# Designing an antibody Fv against a phage tail assembly chaperone

Our target was the phage tail assembly chaperone protein, TAC, from Yoonia.

Target sequence: MISNVEFELNGTVYTMRISTNAQVRYQRAAGETFLTGLAAIEKSPSDTERLRRLVWAALSHIDGLNEDAAGDIMDELGIEAAIGKLSEAVAVAYPKAAADASGNGAGPAKMAPAKQ

Starting Fv, with heavy (HC) and light (LC) chains each numbered sequentially: VH: EVQLVESGGSVVQPGRALRLSCAASGITFSNGVLYWVRQAPGKGLEWLGVIIAILNIIYYADSVKGRFTISRDNSKNTLYLQMNSLRIEDTAVYYCAKITYRRGKTVTKDMVWGQGTTVTVSS VL: QSVLTQPRSVSGSPGQSVTISCTGTSSDVGNFNLVSWYQQHPGKAPKFMIYDVSKRPSGVPDRFSGSKSGNTASLIISGLQAEDEADYYCSSNPYSSSAVFGGGTQLTVL

Co-folded model of the target and the binder:
Amino acid sequence: MISNVEFELNGTVYTMRISTNAQVRYQRAAGETFLTGLAAIEKSPSDTERLRRLVWAALSHIDGLNEDAAGDIMDELGIEAAIGKLSEAVAVAYPKAAADASGNGAGPAKMAPAKQ
Amino acid sequence: EVQLVESGGSVVQPGRALRLSCAASGITFSNGVLYWVRQAPGKGLEWLGVIIAILNIIYYADSVKGRFTISRDNSKNTLYLQMNSLRIEDTAVYYCAKITYRRGKTVTKDMVWGQGTTVTVSS
Amino acid sequence: QSVLTQPRSVSGSPGQSVTISCTGTSSDVGNFNLVSWYQQHPGKAPKFMIYDVSKRPSGVPDRFSGSKSGNTASLIISGLQAEDEADYYCSSNPYSSSAVFGGGTQLTVL
């Protein structure tokens, strides 16, 4: 069972979940798999279009919530917190399958996420 | 049985480097949110870095940015803190920590901390 | 950059309630429901007590609760017990490069 990761904005409780349907909706919209999109963010953290679509997919079980609404939620929650909540939803959905794409190549720390 | 253990703390002179390790058992560093935190003697807590593991995003506190580097070795389930150009004010107990999750209809969060490793920077 | 202001100390008697405040700005407290609270006994690592303003980790008793109004978050400890004597820290958005702890509040149980 996919567990919900919650957050609250302006009195409304939202839930993120990385369900099979969320992944299918992402793939149809983006033309890549959900996991491919996650890996691509690791390499290009400033890719706002991909990030919004990933966040949208996690929220897409909510009736009437489209990509623009997901963008508004990211702005209100804060982009760093939206990334954090998405990461937690992924961790809960894939406790062992969430792979480290670049951790073993570590030298100096990765650059901070791109600022908008 | 879930445990984080920091190591590598020692007494060093200013300007030197030191690498701390945080080894995990019963829990993985490949996902979730991870932290390094320090506490100077008699002082409060200070976040040093926030690690969004699945996306490999690392945020550093301004006080250590450019001097400290966080890395992971997922094959060893170990988080590292490389500290360069150490200063007297870096004297502290250093903790690693990880958010953990309890599944259910709605996720409940908890946090696992190590016991800390002590770094003393003195001339 | 950001500062979370806590009282240096509070005290209470066993069985009573105390409130520990944590005041920041709209950008670290007011606009987000992401404040956390930590308990630390002397010589020990911190313990996660409250997250997302008001949620409790497993094993934290319900006499610990949290709330927020405007730019001030509050930790409320009811039914005060001797083991509650510790330092308490609030913290801002845990996902941000601007995350900070408050200065800490020493709770004394008289």

Every structure and every change in binding came from prediction, not measurement.

## The HC loops and their LC neighbours

We began with HC L55Y, in CDR-H2, where the leucine rested against the target's Leu38 and Ile41. What followed for predicted binding was essentially no net effect. The tyrosine kept both contacts and reached target Ile83 and Ser87, but HC Asn56 lost target Glu42. Perhaps these changes cancelled out. The starting design remained the parent.

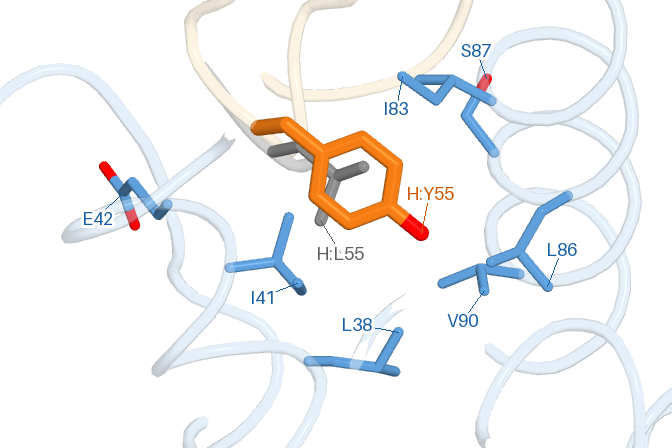
HC L55Y beside target Leu38, Ile41, Ile83 and Ser87, with the old side chain gray, the new one orange and target residues blue. Throughout, dashed lines are the polar contacts of just the one model drawn; the text goes by what most predictions agree on, which may be fewer bonds.

Next came HC I99R with LC D52F. The isoleucine grazed target Glu88, and the aspartate formed a salt bridge with target Lys85. Compared with the parent, this design showed a large loss of predicted affinity. It could not be placed reliably on the target, so we had no new contacts to inspect. Removing a charge pair and crowding in an arginine were both plausible causes.

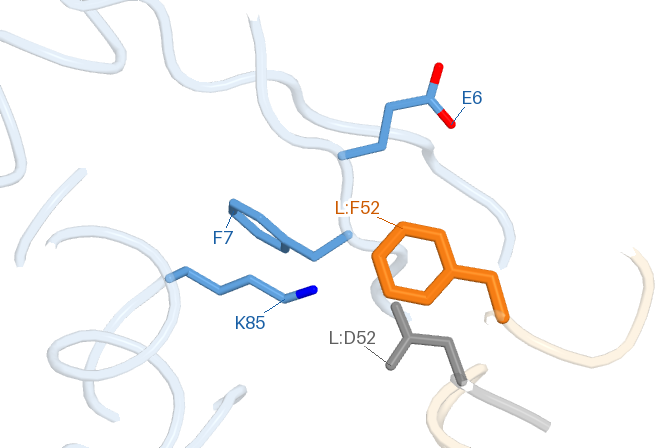
LC D52F with target Glu6, Phe7 and Lys85.

Then we had HC L55A with HC Y59H. The leucine lay against target Leu38 and Ile41, the tyrosine against target Glu80. Predicted binding after these mutations was stronger, and this design became the parent.

HC His59 hydrogen-bonded to target Glu80, while the alanine only skimmed the surface. The binder shifted, letting HC Gly32 hydrogen-bond through its backbone to target Ser87 and HC Ile52 meet target Gly84. In exchange, CDR-H3 gave up bonds to target Asn4 and Glu6. Smaller side chains may have allowed a closer seat on the helix carrying Ser87, though neither mutation was tested alone.

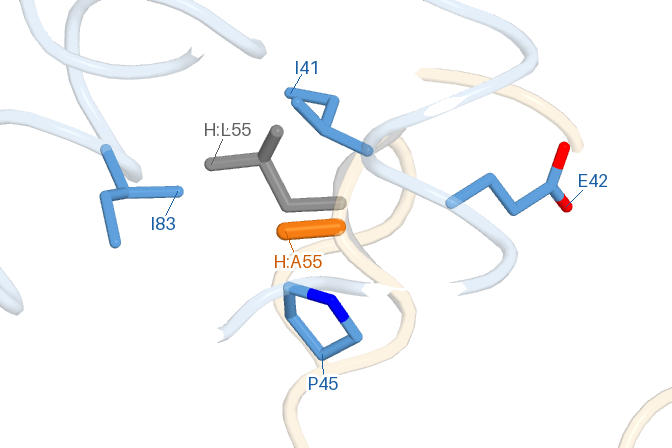
HC L55A, with the old binder laid onto the new pose, near target Ile41, Glu42, Pro45 and Ile83.

On that parent came HC V33H and LC S97Y. The valine touched target Glu88, and the serine's backbone hydrogen-bonded to target Glu80. Carrying both, the binder was expected to attach far less firmly. The histidine met target Gly84 instead, the tyrosine leaned on Glu80, and HC Gly32 lost its bonds to target Ser87. Either new ring might have pushed the binder off the helix.

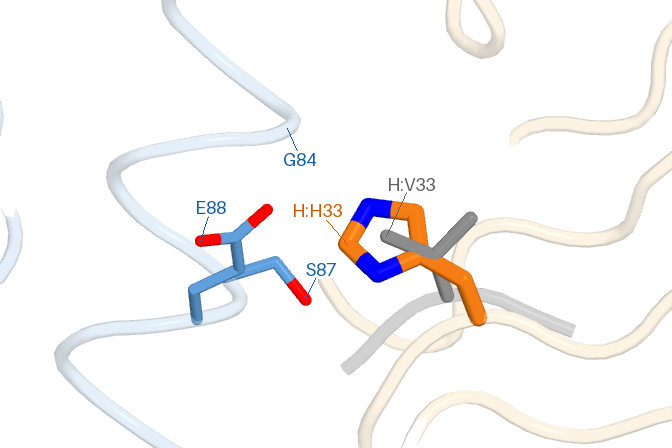
HC V33H facing target Gly84, Ser87 and Glu88.

## Around target Ser87 and Ala91

Now consider HC G32Q, at the glycine whose backbone bonded to target Ser87. The computed consequence for binding was severe impairment. The glutamine merely brushed target Ala91, the Ser87 bonds disappeared, and HC Val33 and Ile52 lost contacts along the helix. CDR-H3 recovered its bonds to target Asn4 and Glu6, which did not compensate. So close a backbone approach probably left no room for a side chain.

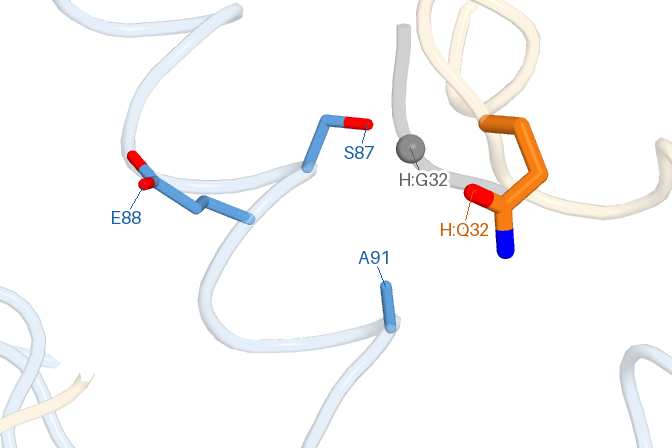
HC G32Q near target Ser87, Glu88 and Ala91.

HC A53P replaced an alanine in faint contact with target Glu42 and Ser87. Against the parent, modelled affinity fell sharply. The proline settled against Ser87 and its neighbours gained some packing, but HC Gly32 again lost its bonds, and HC Val33 left target Glu88. The rigid ring may have reshaped CDR-H2 at the expense of CDR-H1.

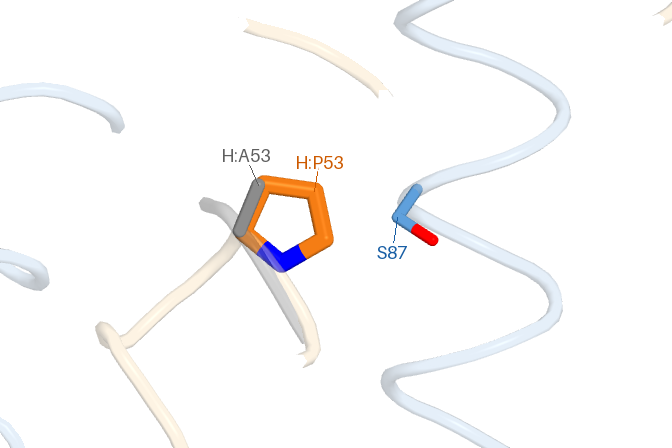
HC A53P beside target Ser87.

HC N31M changed an asparagine that touched target Ala91 and hydrogen-bonded to the backbone of target Tyr94. Binding afterwards was predicted to be weaker. The methionine reached target Val90, Ala97 and Ala98, and HC Thr28 gained contacts nearby. But the Tyr94 bond went, as did the backbone-to-backbone bond between HC Gly32 and target Ser87. Extra hydrophobic contact apparently could not replace well-placed hydrogen bonds.

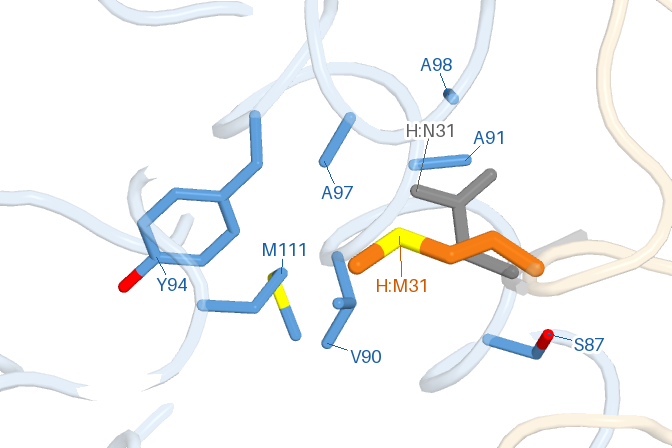
HC N31M among target Val90, Ala91, Tyr94, Ala97 and Ala98.

Another design paired HC G32Q with HC R103M. The glycine held target Ser87, while the arginine bonded to the backbone of target Val92 and lay along Val92, Pro95 and Ala114. With this pair, the binder was expected to hold far less firmly. No dependable arrangement of the complex emerged. Since the glutamine had been very damaging alone, we could not judge the methionine.

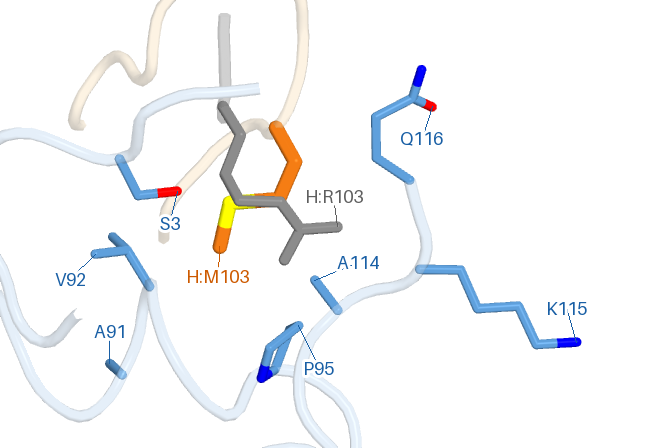
HC R103M with target Val92, Pro95 and Ala114.

## CDR-L1 and the CDR-H2 patch

Over in CDR-L1, LC N33R replaced an asparagine that just reached target Glu8. What followed was impaired binding in the prediction. The arginine found no lasting partner, despite the acidic residues nearby. HC Ile54 also lost target Ile41, and LC Ser97 lost its bond to target Glu80. The longer side chain may have disturbed the fit while adding nothing.

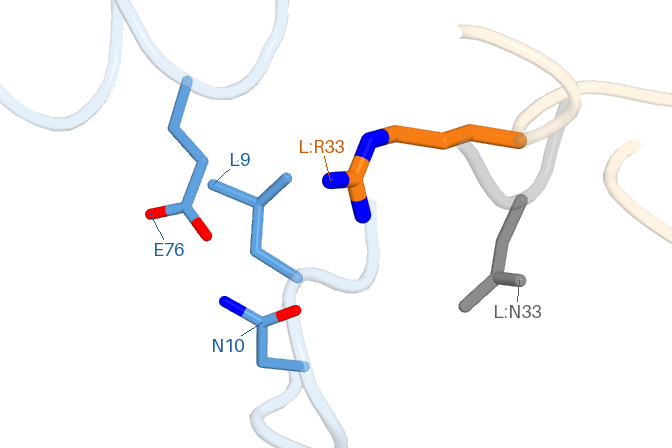
LC N33R, with the old binder laid onto the new pose, near target Leu9, Asn10 and Glu76.

HC A55H and HC I99K came together. The alanine skimmed target Ile41, Glu42, Pro45 and Ile83, and the isoleucine grazed target Glu88. Relative to the parent, this binder lost predicted affinity. Yet the histidine rested on Pro45 and Ile83, and the lysine formed a salt bridge with Glu88. HC Ile57 did lose Ile83, and burying a lysine can be costly, but the contacts gave no clear explanation.

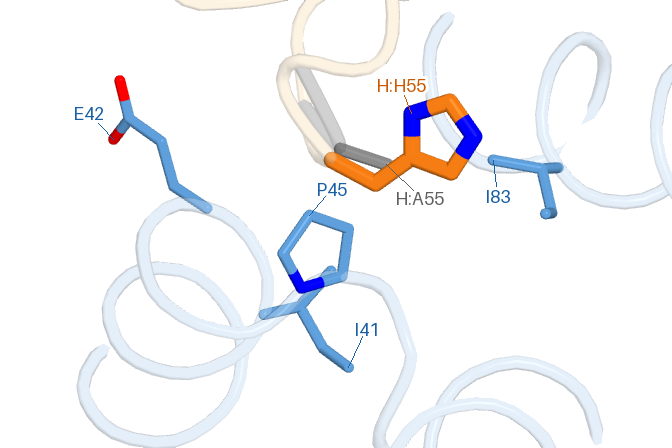
HC A55H beside target Ile41, Glu42, Pro45 and Ile83.

Take LC F32L next, where the phenylalanine made only glancing contact with target Glu76 and Leu77. Computed binding after this mutation was stronger, and it was carried forward into the parent. The leucine nestled against target Leu77. A smaller, branched side chain probably matched that hydrophobic spot better than a flat ring.

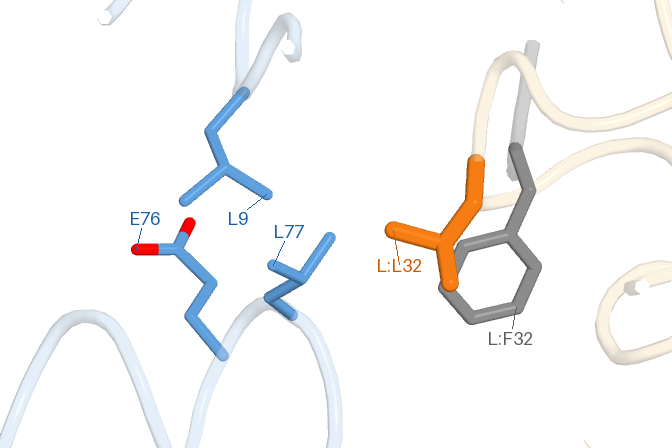
LC F32L with target Leu9, Glu76 and Leu77.

Then came HC I54T with HC R103K. In this parent, the isoleucine sat among target Leu38, Ile83, Leu86, Ser87 and Val90, its backbone bonded to target Glu42 and Ser87. The arginine touched target Val92 and Ala114. Carrying these mutations, the binder was predicted to attach less firmly.

The threonine hydrogen-bonded to Ser87 but gave up the hydrophobic cluster and the Glu42 bond. The lysine stayed on Val92 and bonded to its backbone. The lost packing seemed the likelier cause, although the pair was never separated.

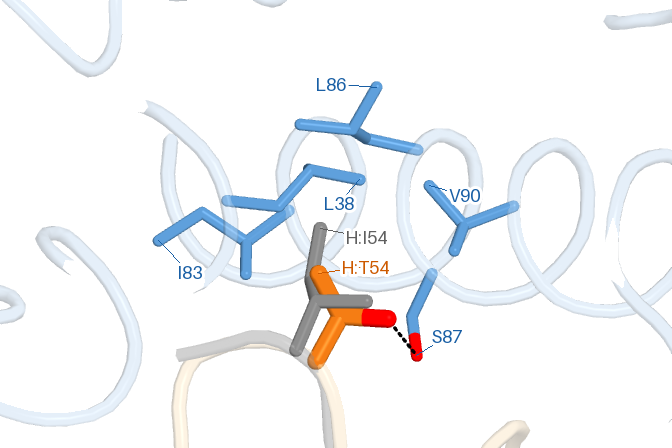
HC I54T among target Leu38, Ile83, Leu86, Ser87 and Val90.

LC N33Y replaced an asparagine that by now hydrogen-bonded to target Glu8. The modelled effect on binding was impairment. The tyrosine touched target Leu9 and bonded to target Asn10 and Glu76. However, LC Leu32 came off target Leu77, and HC Ile54 lost its bond to target Ser87. As with arginine, a larger residue here seemed to unsettle contacts elsewhere.

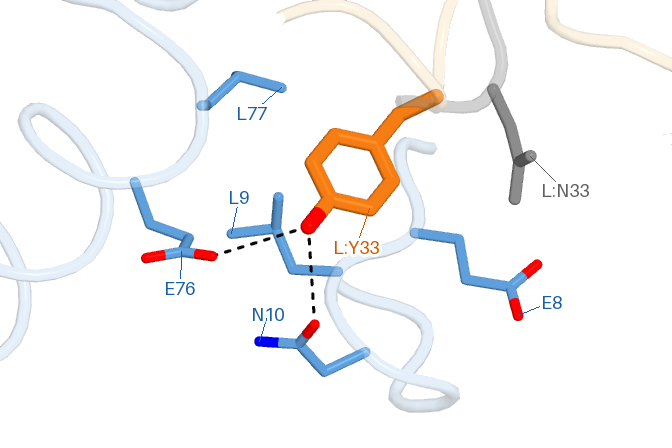
LC N33Y near target Glu8, Leu9, Asn10, Glu76 and Leu77.

## Along the target helix from Glu80 to Val92

HC G32T arrived with LC S96Y. The glycine's backbone bonded to target Ser87, and the serine hardly met target Glu80. Compared with the parent, this design showed a steep loss of computed affinity. The tyrosine lay against Glu80, but the threonine only brushed Ser87, and the binder moved, with HC Val33 leaving target Glu88. That fitted a need for glycine, though the tyrosine could have contributed.

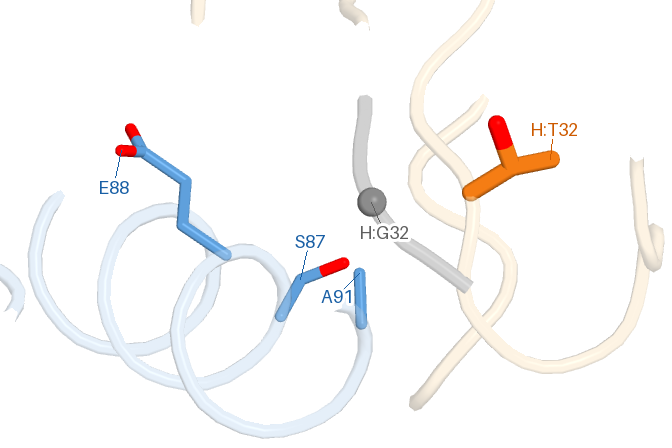
HC G32T facing target Ser87, Glu88 and Ala91.

HC I54H and HC I99V changed two isoleucines. The first filled the patch around target Leu38, Ile83, Leu86 and Val90, and the second grazed target Glu88. Predicted binding afterwards was much weaker. The histidine kept only Val90, the valine had no stable contact, and the binder shifted, breaking the backbone-to-backbone bond from HC Gly32 to target Ser87. As with threonine, a more polar residue probably suited this patch poorly, but the valine's share remained unknown.

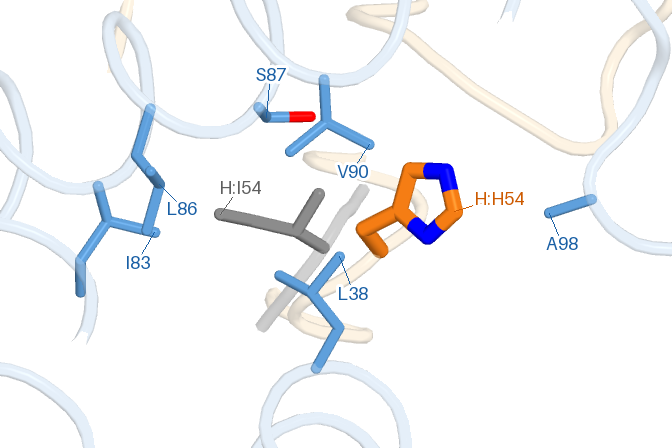
HC I54H with target Leu38, Ile83, Leu86 and Val90.

In CDR-H3, HC Y101F was paired with HC V107M. The tyrosine lay against target Val5, Glu88 and Val92 and hydrogen-bonded to Glu88, while the valine touched target Ser3. With both mutations, the binder was expected to attach more firmly, and both were kept.

The phenylalanine preserved the ring's packing without the hydrogen bond, and the methionine reached target Asn4 and Val92. Fuller hydrophobic cover of Val92 may have helped, though we could not credit either mutation separately.

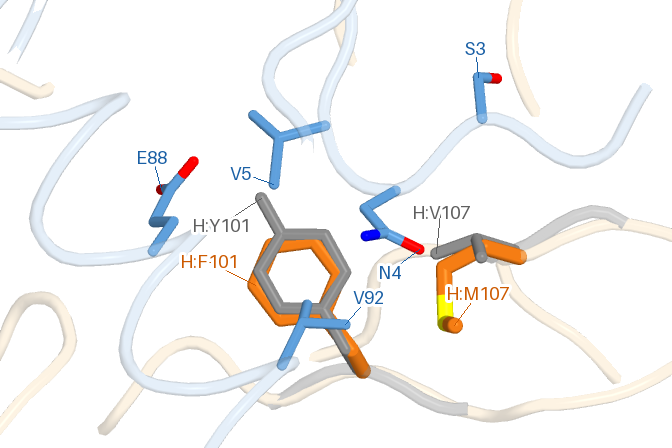
HC Y101F and HC V107M with target Ser3, Asn4, Val5, Glu88 and Val92.

## The interface as a whole

That design was the best overall, with far stronger predicted binding than the start. It carried HC L55A, Y59H, Y101F and V107M, plus LC F32L.

Final sequence: VH: EVQLVESGGSVVQPGRALRLSCAASGITFSNGVLYWVRQAPGKGLEWLGVIIAIANIIHYADSVKGRFTISRDNSKNTLYLQMNSLRIEDTAVYYCAKITFRRGKTMTKDMVWGQGTTVTVSS VL: QSVLTQPRSVSGSPGQSVTISCTGTSSDVGNLNLVSWYQQHPGKAPKFMIYDVSKRPSGVPDRFSGSKSGNTASLIISGLQAEDEADYYCSSNPYSSSAVFGGGTQLTVL

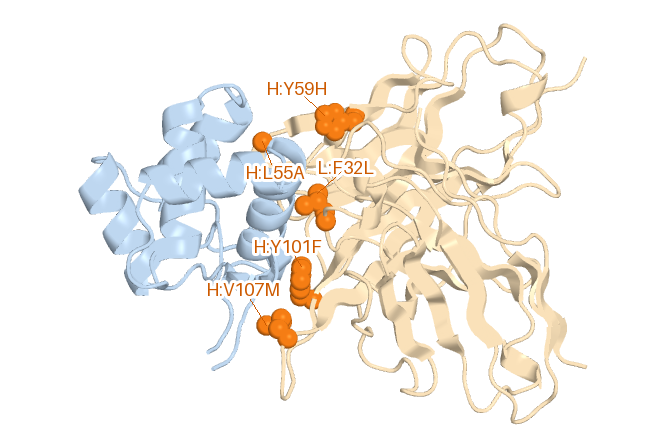
The whole final complex, with the target pale blue, the binder pale orange and side chains that differ from the start as orange spheres.

So what did this target want? The predictions favored a close fit along its helix from Glu80 to Val92. That meant glycine at HC 32, bonding through its backbone to target Ser87, asparagine at HC 31 for the backbone of target Tyr94, and hydrophobic isoleucine at HC 54 against target Leu86 and Val90.

Around that core, they favored leucine at LC 32 for target Leu77, a small residue at HC 55 together with a histidine at HC 59 bonding to target Glu80, and hydrophobic side chains at HC 101 and 107 over target Val92. The best design also kept salt bridges from LC Asp52, LC Lys55 and HC Lys109 to target Lys85, Glu6 and Glu88, respectively, and LC Tyr95 against the helix, though none was tested alone.

The predictions disfavored a side chain at HC 32, proline at HC 53 and bulk at LC 33. Paired mutations also argued, less directly, against polar residues at HC 54 and positive charge at HC 99. Above all, they favored protecting the backbone approach to target Ser87 over collecting new contacts at the edges.